# Tuning a nanobody against a bacterial arylsulfatase

The starting design is a 125-residue nanobody, a single antibody domain with three binding loops called CDR1, CDR2 and CDR3. Its target is an arylsulfatase from Alphaproteobacteria, possibly just one domain of the enzyme. At the outset, the nanobody has no position on that target that can be predicted with confidence.

The target sequence: MVNARIGVLSPVNLAFPAVKDAFSELWPEADPICLLDESLYTDFVNSDFTVQPNLPEEAYTRIANLFQYSKNTGVDGIIFCGSVFGALVEEGRKALDIPVLTSFEGMIEEAFSFGSRIGIVTTAEGSLSCLIDDINRYADNNLAEYTIVSEVADGAFQKALDGDIESSDAMVIESASLVTECDSLMLGQFSMGRVAQKIINIVEKPVLTAPECAVKKMKRLMEV

The starting nanobody: QVQLVESGGGVVQTGDSLMLSCTVSGHISRFPLMGWFRQTPRKQREFVAAINAPGTKSIYGNSVKGRFTVSRDNAKNMVYLRMNSLKPEDTAVYFCAVKRLYSGGFSPPDSYIYWGQGTQVTVSS

Predicted starting complex, target first:
Amino acid sequence: MVNARIGVLSPVNLAFPAVKDAFSELWPEADPICLLDESLYTDFVNSDFTVQPNLPEEAYTRIANLFQYSKNTGVDGIIFCGSVFGALVEEGRKALDIPVLTSFEGMIEEAFSFGSRIGIVTTAEGSLSCLIDDINRYADNNLAEYTIVSEVADGAFQKALDGDIESSDAMVIESASLVTECDSLMLGQFSMGRVAQKIINIVEKPVLTAPECAVKKMKRLMEV
Amino acid sequence: QVQLVESGGGVVQTGDSLMLSCTVSGHISRFPLMGWFRQTPRKQREFVAAINAPGTKSIYGNSVKGRFTVSRDNAKNMVYLRMNSLKPEDTAVYFCAVKRLYSGGFSPPDSYIYWGQGTQVTVSS
Repeated sequence: MVNARIGVLSPVNLAFPAVKDAFSELWPEADPICLLDESLYTDFVNSDFTVQPNLPEEAYTRIANLFQYSKNTGVDGIIFCGSVFGALVEEGRKALDIPVLTSFEGMIEEAFSFGSRIGIVTTAEGSLSCLIDDINRYADNNLAEYTIVSEVADGAFQKALDGDIESSDAMVIESASLVTECDSLMLGQFSMGRVAQKIINIVEKPVLTAPECAVKKMKRLMEV
Repeated sequence: QVQLVESGGGVVQTGDSLMLSCTVSGHISRFPLMGWFRQTPRKQREFVAAINAPGTKSIYGNSVKGRFTVSRDNAKNMVYLRMNSLKPEDTAVYFCAVKRLYSGGFSPPDSYIYWGQGTQVTVSS
């Protein structure tokens, strides 16, 4: 398919640079079209990065409508960059006849291709919980057995927000170095691409990033 | 490219046992799940059973749970369906299938990419 048009949907603007970089490096022929809906985060996400339990039908409806809107603009597939919404994306995409990918699913599939010992590093406990929930659904769907080893680089996210990128990266690298009994290492936030290259140079196992794995999966789906 | 060939079908009596085999060829190391489905004329394919790649975990459709057992021998690239206590309602063409790498749940036929040609099982009263 020449010049596939891919919807890149996100509840936060901060996710877009990493996804655009991944397209530029891995699939420059594609046309990623960004769509931002910040109300999803504001309206449905608790401070602990969970979807409010008493509003799942409303969140589902909004996400499903957003998918249909994006499809109507002519996209051939959708990547959704809101990691807390994994379960709702998996349910909402059932109504569409084009591929719709969750934030983590490409990375999760690739991790299982390396083995059943799953390594994770994140900068936030909520991000780890979201990723584990997505892993559990994948494993249930495929009857997969696995173990998880993980570290949260506490404080790294705040250091990055304060502009202290070097301290943030050092904390993430230290945490990644502690995740040793695994077949691959997943970086559990979309914004970790910059530090990923530093981690690859230190660990002797595959290092996986969500934006790159989502783009690779979408490219493969379009080439069929 | 994966090829699947079912064998072991036939005509049996109510209460009998039968074992189906599925010979798998091709590159399947990345695929997470093998499944068995069955189909009667004018109906959609019905989920029967599935087994994970290592052969350590399996799941069954409600109509066969307790009577059927799925297993596999990875050294021989074989998947098996042992069918005990067969009923006339089990009469169908049985298919083995390979689940898509990135599809949804284990029971919808649309989750599966490679299919065998099927083998007929007929259970007489």

All the structures and binding effects here are computed, and none is an experimental finding. Residues are numbered sequentially along each chain, without an antibody numbering scheme. Mutations are always in the nanobody, and each variant is built from and compared with the incumbent, the best design so far.

## Across the three loops

Does Leu33Tyr + Phe106Ile make a better, worse or equivalent binder? A worse one, by prediction. Position 33 in CDR1 gains an aromatic ring, while position 106 in CDR3 trades its ring for a branched aliphatic side chain. Neither design docks reliably, so there are no trustworthy contacts to explain the drop.

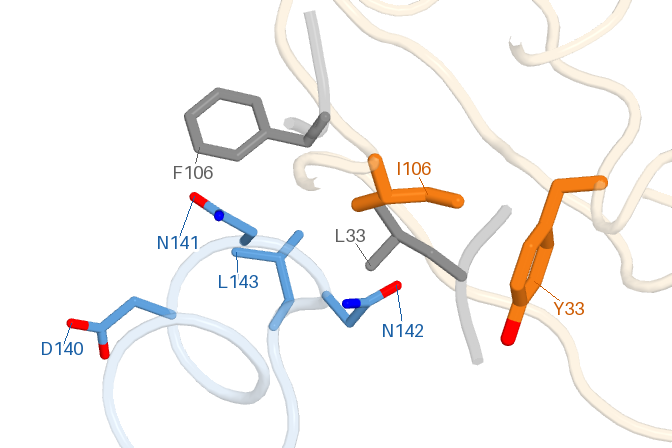
Leu33Tyr + Phe106Ile with target residues Asp140 to Leu143, showing old side chains in gray, new ones in orange and the target's residues in blue. These views use one predicted model apiece and draw its polar contacts as dashes; the discussion ignores those that don't recur across predictions.

How is binding affected by Gly104Tyr? Negatively, in the model. A flexible CDR3 glycine becomes a large aromatic residue, but the nanobody's placement stays uncertain and the cause cannot be traced.

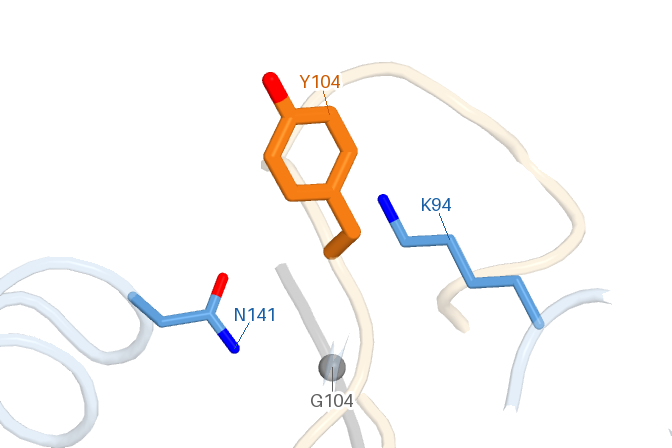
Gly104Tyr with the target's Lys94 and Asn141.

Does Lys99Gln enhance binding? No, it is predicted to reduce it. The mutation removes a positive charge near the start of CDR3 while keeping a long polar side chain. Without a dependable complex, we cannot tell whether the charge is what matters.

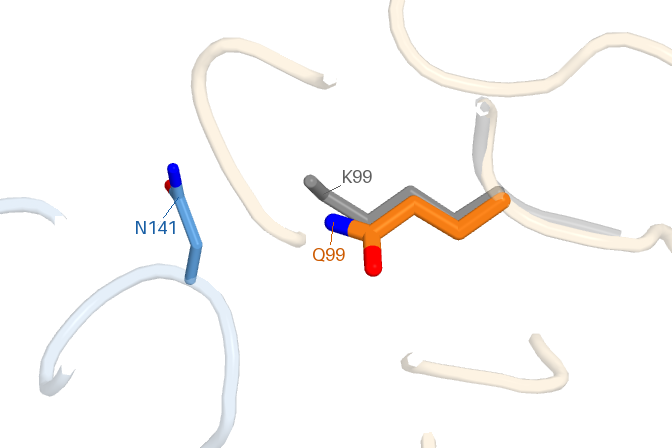
Lys99Gln with the target's Asn141, the old binder laid onto the new pose.

How does Thr56His + Ser58Gly rate as a change to binding? Most likely harmful, according to the prediction. CDR2 loses two small hydroxyl-bearing side chains, one for an imidazole ring and the other for a bare backbone. Docking remains unresolved, and neither mutation can be singled out.

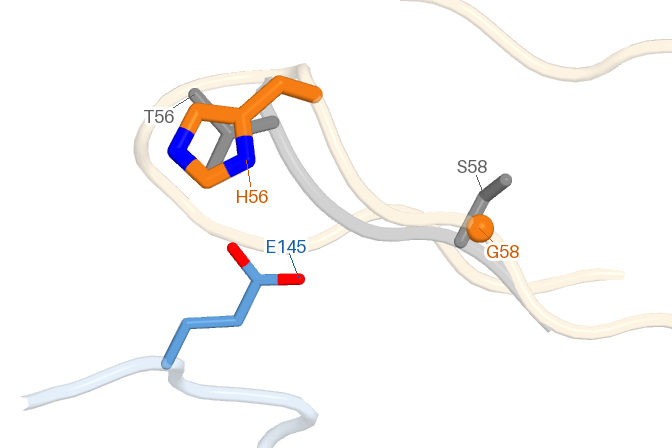
Thr56His + Ser58Gly with the target's Glu145, the old binder laid onto the new pose.

What does Asn52Gln + Leu101Tyr + Phe106Val do to binding? It impairs the predicted binding. An amide in CDR2 grows longer, and CDR3 gains a ring at 101 while losing one at 106. Again no credible pose offers an explanation, and the starting design remains the incumbent.

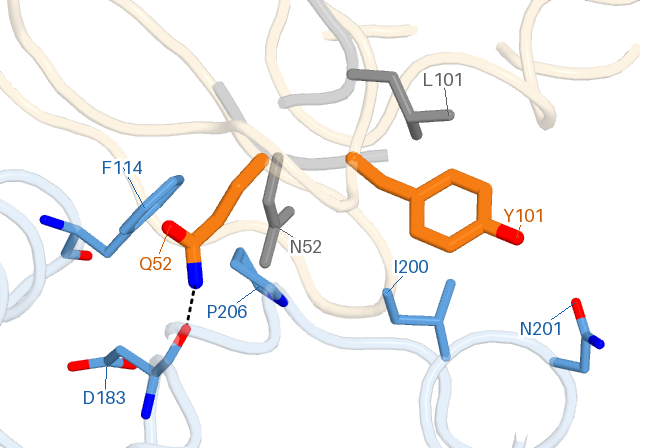
Asn52Gln and Leu101Tyr with the target's Phe114, Asp183, Ile200, Asn201 and Pro206, the old binder laid onto the new pose.

## In and around CDR3

Is the Tyr102Asp variant a better, worse or equivalent binder? A far better one, the model says. The nanobody now settles into a definite position, with the backbone of Asp102 hydrogen bonding to the target's Asn142, a helix residue.

That bond does not use the new side chain, so it cannot fully explain the gain. Perhaps the short aspartate lets CDR3 adopt a fit that the bulky tyrosine hinders. Its negative charge may also suit the target's nearby Lys217 and Arg220, although no salt bridge is evident. Asp102 is carried forward.

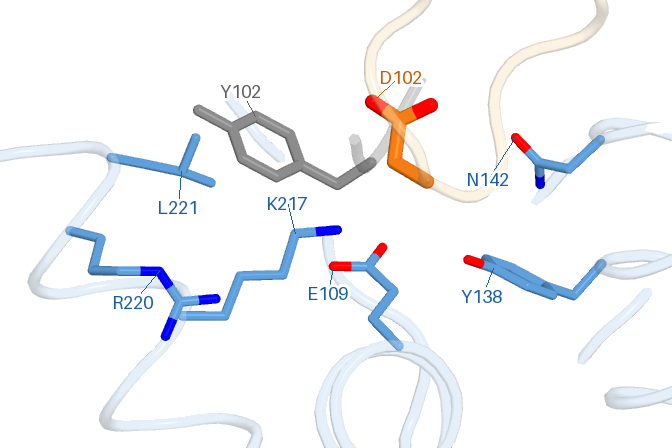
Tyr102Asp with the target's Glu109, Tyr138, Asn142, Lys217, Arg220 and Leu221.

How does binding respond to Ser58Lys + Phe106Tyr? Positively, by prediction. Position 58 in CDR2 makes no consistent contact with the target as either serine or lysine. Phe106 rests against the target's Asn141 and Leu143, whereas Tyr106 keeps only Asn141.

These contacts do not account for the improvement. A lysine could be broadly favorable near a site rich in acidic residues, but the two mutations arrive together and neither can take the credit. Both join the incumbent.

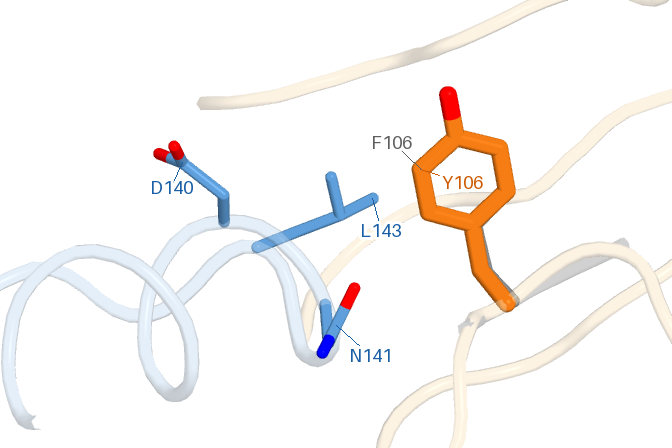
Phe106Tyr with the target's Asp140, Asn141 and Leu143.

Does Leu101Ala + Ser103Gly + Gly104Tyr enhance binding? No, predicted binding falls sharply. Leu101 lies against the target's Asn142; the smaller Ala101 meets the target's Glu109 and hydrogen bonds to Asn142 through its backbone. Ser103 bonds to the target's Arg93 and Glu105 with its side chain, and to Glu109 and Asn141 with its backbone, whereas Gly103 merely grazes Asn141. Gly104 brushes the target's Asn141 and Asn142, but Tyr104 leans on its Lys94.

The effects spread further. The nanobody's Pro32 gains contact with the target's Asn142, and its Lys99 bonds to the backbone of Asn141. However, its Lys57 loses a bond to the target's Ala144 backbone, and its Tyr106 leaves Asn141. Asp102 gives up its bond to Asn142 and ends up near the target's like-charged Glu105. This combination seems to shift the loop into a poorer seat, and it is dropped.

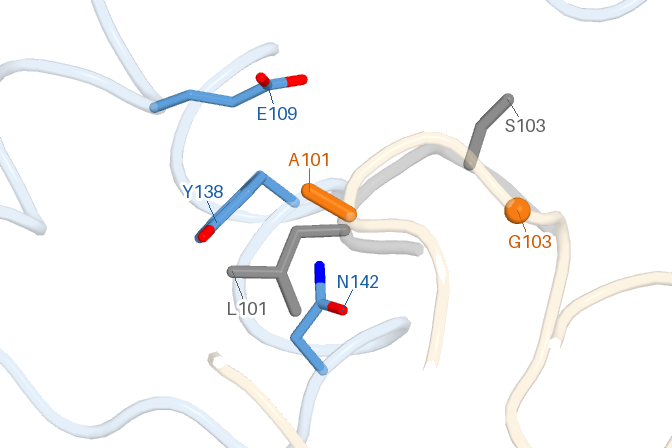
Ser103Gly and Leu101Ala with the target's Glu109, Tyr138 and Asn142, the old binder laid onto the new pose.

How does Gly105Trp rate? Most likely very harmful to binding, according to the model. Gly105 only skims the target's Asn141, and with tryptophan in its place the nanobody no longer docks reliably. The largest side chain probably has too little room where this loop passes the target. Gly105 stays in the incumbent.

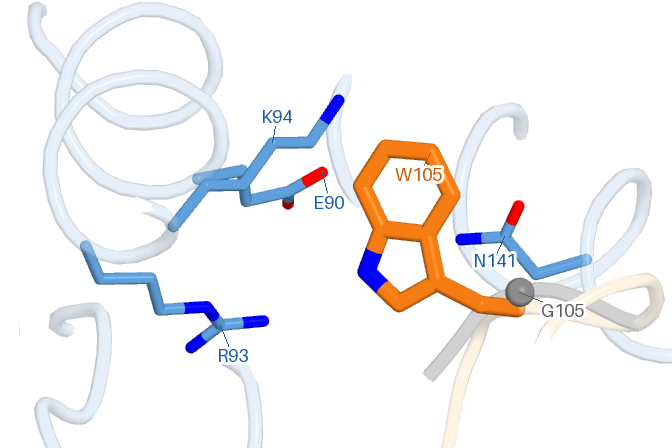
Gly105Trp with the target's Glu90, Arg93, Lys94 and Asn141, the variant laid onto the earlier design's pose.

What does Leu101Ala + Ser103Gly + Gly105Pro do to binding? It is predicted to enhance it. Ala101 exchanges leucine's contact with the target's Asn142 for light contact with Glu109 and Tyr138. Gly103 sheds most of serine's hydrogen bonding but keeps the backbone bond to the target's Asn141. Pro105 skims Asn141 just as glycine does, and the nanobody's Pro32 comes to rest against Asn142.

The first two mutations also appear in the much poorer variant containing Tyr104, so their value depends on their company. Proline is compact and restricts the backbone, and it may hold the loop in a useful shape. That is an inference, since it is not tested alone. All three mutations are kept.

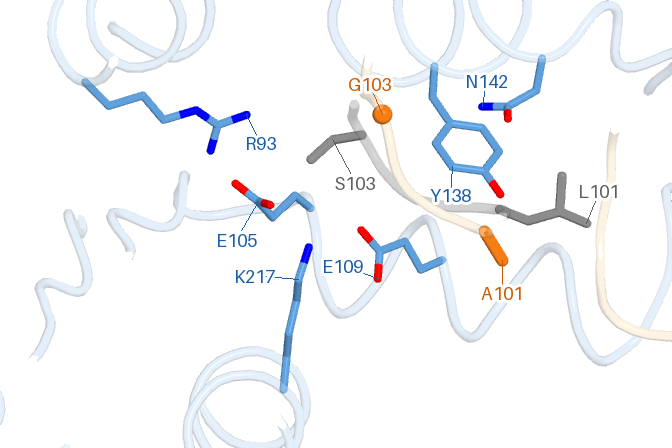
Ser103Gly and Leu101Ala with the target's Arg93, Glu105, Glu109, Tyr138, Asn142 and Lys217.

## CDR1 alongside CDR3

Does Leu33Thr + Lys99Arg + Asp102Ser give a better, worse or equivalent binder? A far worse one, in the prediction. In the incumbent, Leu33 nestles against the target's Asn142 and Leu143, while the Lys99 side chain and the Asp102 backbone each hydrogen bond to Asn142. The variant has no dependable pose.

Threonine offers less hydrophobic surface than leucine, arginine presents its charge on a broader group, and serine removes a negative charge. Disturbing so much around one target residue plausibly undoes the fit, though the blame cannot be divided. The incumbent stands.

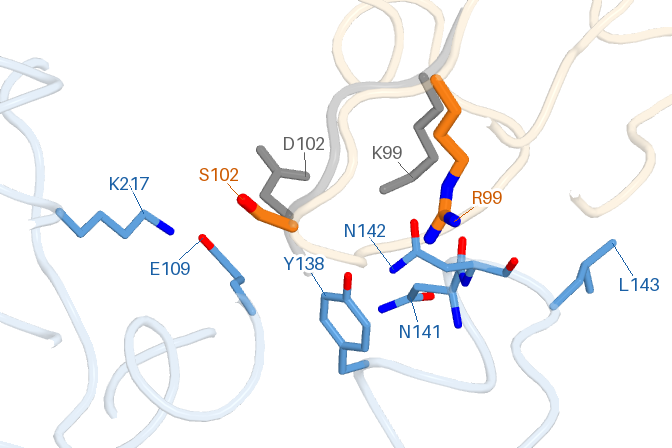
Asp102Ser and Lys99Arg with the target's Glu109, Tyr138, Asn141, Asn142, Leu143 and Lys217, the variant laid onto the earlier design's pose.

How is binding affected by Phe31Leu + Pro32Asn + Gly104Tyr? Positively, the model predicts. Phe31 has no lasting contact, but Leu31 settles against Phe112 and Ser113 on a target helix. The neighboring nanobody residue, Arg30, gains a hydrogen bond to the backbone of Phe112. Asn32 gives up proline's contact with the target's Asn142.

In CDR3, a glancing contact between Gly104 and the target's Asn141 gives way to Tyr104 lying against Arg93, a natural pairing of an aromatic ring with arginine. The backbone of Gly103 now bonds to Arg93 too. Tyr104 features in two earlier losing variants, so it may need this reshaped loop, or the CDR1 mutations may supply the gain. All three go forward.

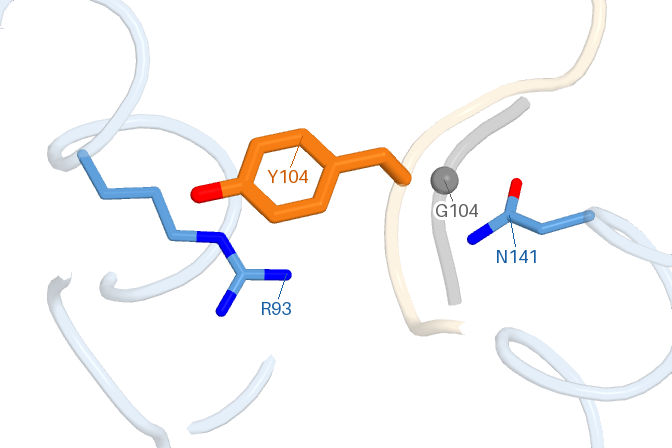
Gly104Tyr with the target's Arg93 and Asn141.

## CDR2 and the neighboring loops

Does Ala50Tyr + Ala101Tyr + Pro105Ser enhance binding? No, it greatly reduces predicted binding. In the incumbent, all three residues touch the target only lightly: Ala50 at Leu143, Ala101 at Glu109, Tyr138 and Asn142, and Pro105 at Asn141. After mutation, the nanobody can no longer be placed with confidence.

A light contact does not necessarily mean spare room. The tyrosines may crowd the interface, and serine may relax a shape that proline supports. None of these mutations is retained.

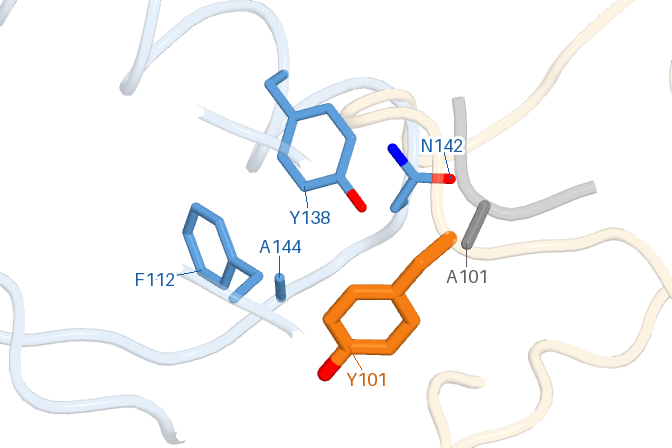
Ala101Tyr with the target's Phe112, Tyr138, Asn142 and Ala144, the variant laid onto the earlier design's pose.

How does Lys57Arg + Tyr106Phe rate? Most likely neutral for predicted binding. Like lysine, Arg57 lies along Leu143 and Glu145 in a target loop and hydrogen bonds to the backbone of Ala144. Phe106 meets the target's Asn141 as tyrosine does. A long basic side chain at 57 and an aromatic ring at 106 appear sufficient, and the incumbent is unchanged.

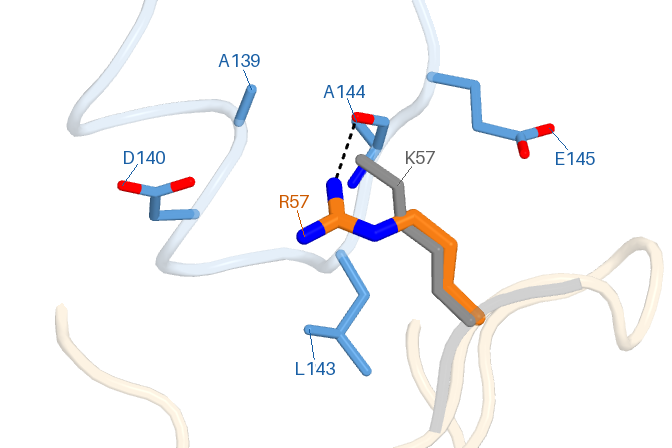
Lys57Arg with the target's Ala139, Asp140, Leu143, Ala144 and Glu145.

What does Leu31Tyr + Lys58Ser + Tyr106Phe do to binding? It impairs it, by prediction. Tyr31 keeps leucine's contact with the target's Phe112 but loses Ser113. Position 58 grazes the target's Leu143 either way, and the ring at 106 stays against Asn141. Elsewhere, hydrogen bonds disappear from the nanobody's Arg30 to the Phe112 backbone, from Lys57 to the Ala144 backbone, and from Gly103 to Arg93.

Since Phe106 is tolerated in the previous variant, suspicion falls on the other two mutations. A ring at 31 may fit less well than leucine, or the charge at 58 may be missed. The variant is set aside.

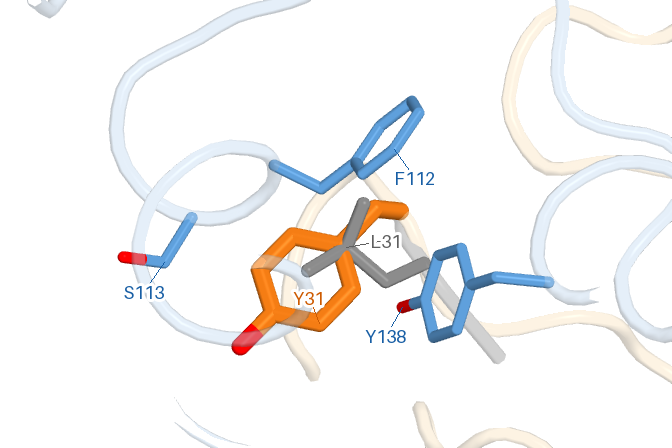
Leu31Tyr with the target's Phe112, Ser113 and Tyr138.

## The whole interface

The best design overall carries Phe31Leu + Pro32Asn + Ser58Lys + Leu101Ala + Tyr102Asp + Ser103Gly + Gly104Tyr + Gly105Pro + Phe106Tyr. It has a confidently modelled interface and is predicted to bind far better than the starting nanobody.

Its sequence: QVQLVESGGGVVQTGDSLMLSCTVSGHISRLNLMGWFRQTPRKQREFVAAINAPGTKKIYGNSVKGRFTVSRDNAKNMVYLRMNSLKPEDTAVYFCAVKRADGYPYSPPDSYIYWGQGTQVTVSS

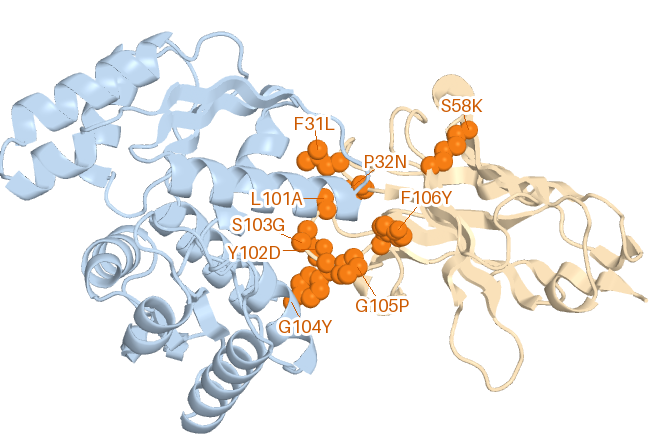
The final complex, with the target in pale blue, the binder in pale orange and side chains that differ from the start as orange spheres.

## What this target wants

The predictions favor a binder centered on the target's Asn141 to Glu145, where a helix gives way to a loop. The target's Asn142 takes hydrogen bonds from the nanobody's Lys99 and the backbone of Asp102, whose introduction is the clearest single gain. The target's Asn141 pairs with the Gly103 backbone and an aromatic ring at 106, either tyrosine or phenylalanine.

The target's hydrophobic Leu143 is covered by the nanobody's Leu33, Asn52, Lys57 and Ile59, with Asn52 also bonding to its backbone. Further along, the models favor a long basic residue at 57 to reach the target's Ala144 backbone, while the hydroxyl of Thr56 bonds to Glu145.

On the flanks, the favored design puts Leu31 against the target's Phe112 and Ser113, with Arg30 bonding to their backbones. Its Tyr104 and Gly103 engage the target's Arg93, in a loop that also has a small residue at 101 and proline at 105.

The predictions argue against tyrosine at 102 and tryptophan at 105. Less directly, they discourage large rings at 31, 50 and 101, and changing several partners of the target's Asn142 at once. They also warn against judging a mutation apart from its neighbors, since the same tyrosine at 104 appears in both a much poorer variant and the best one.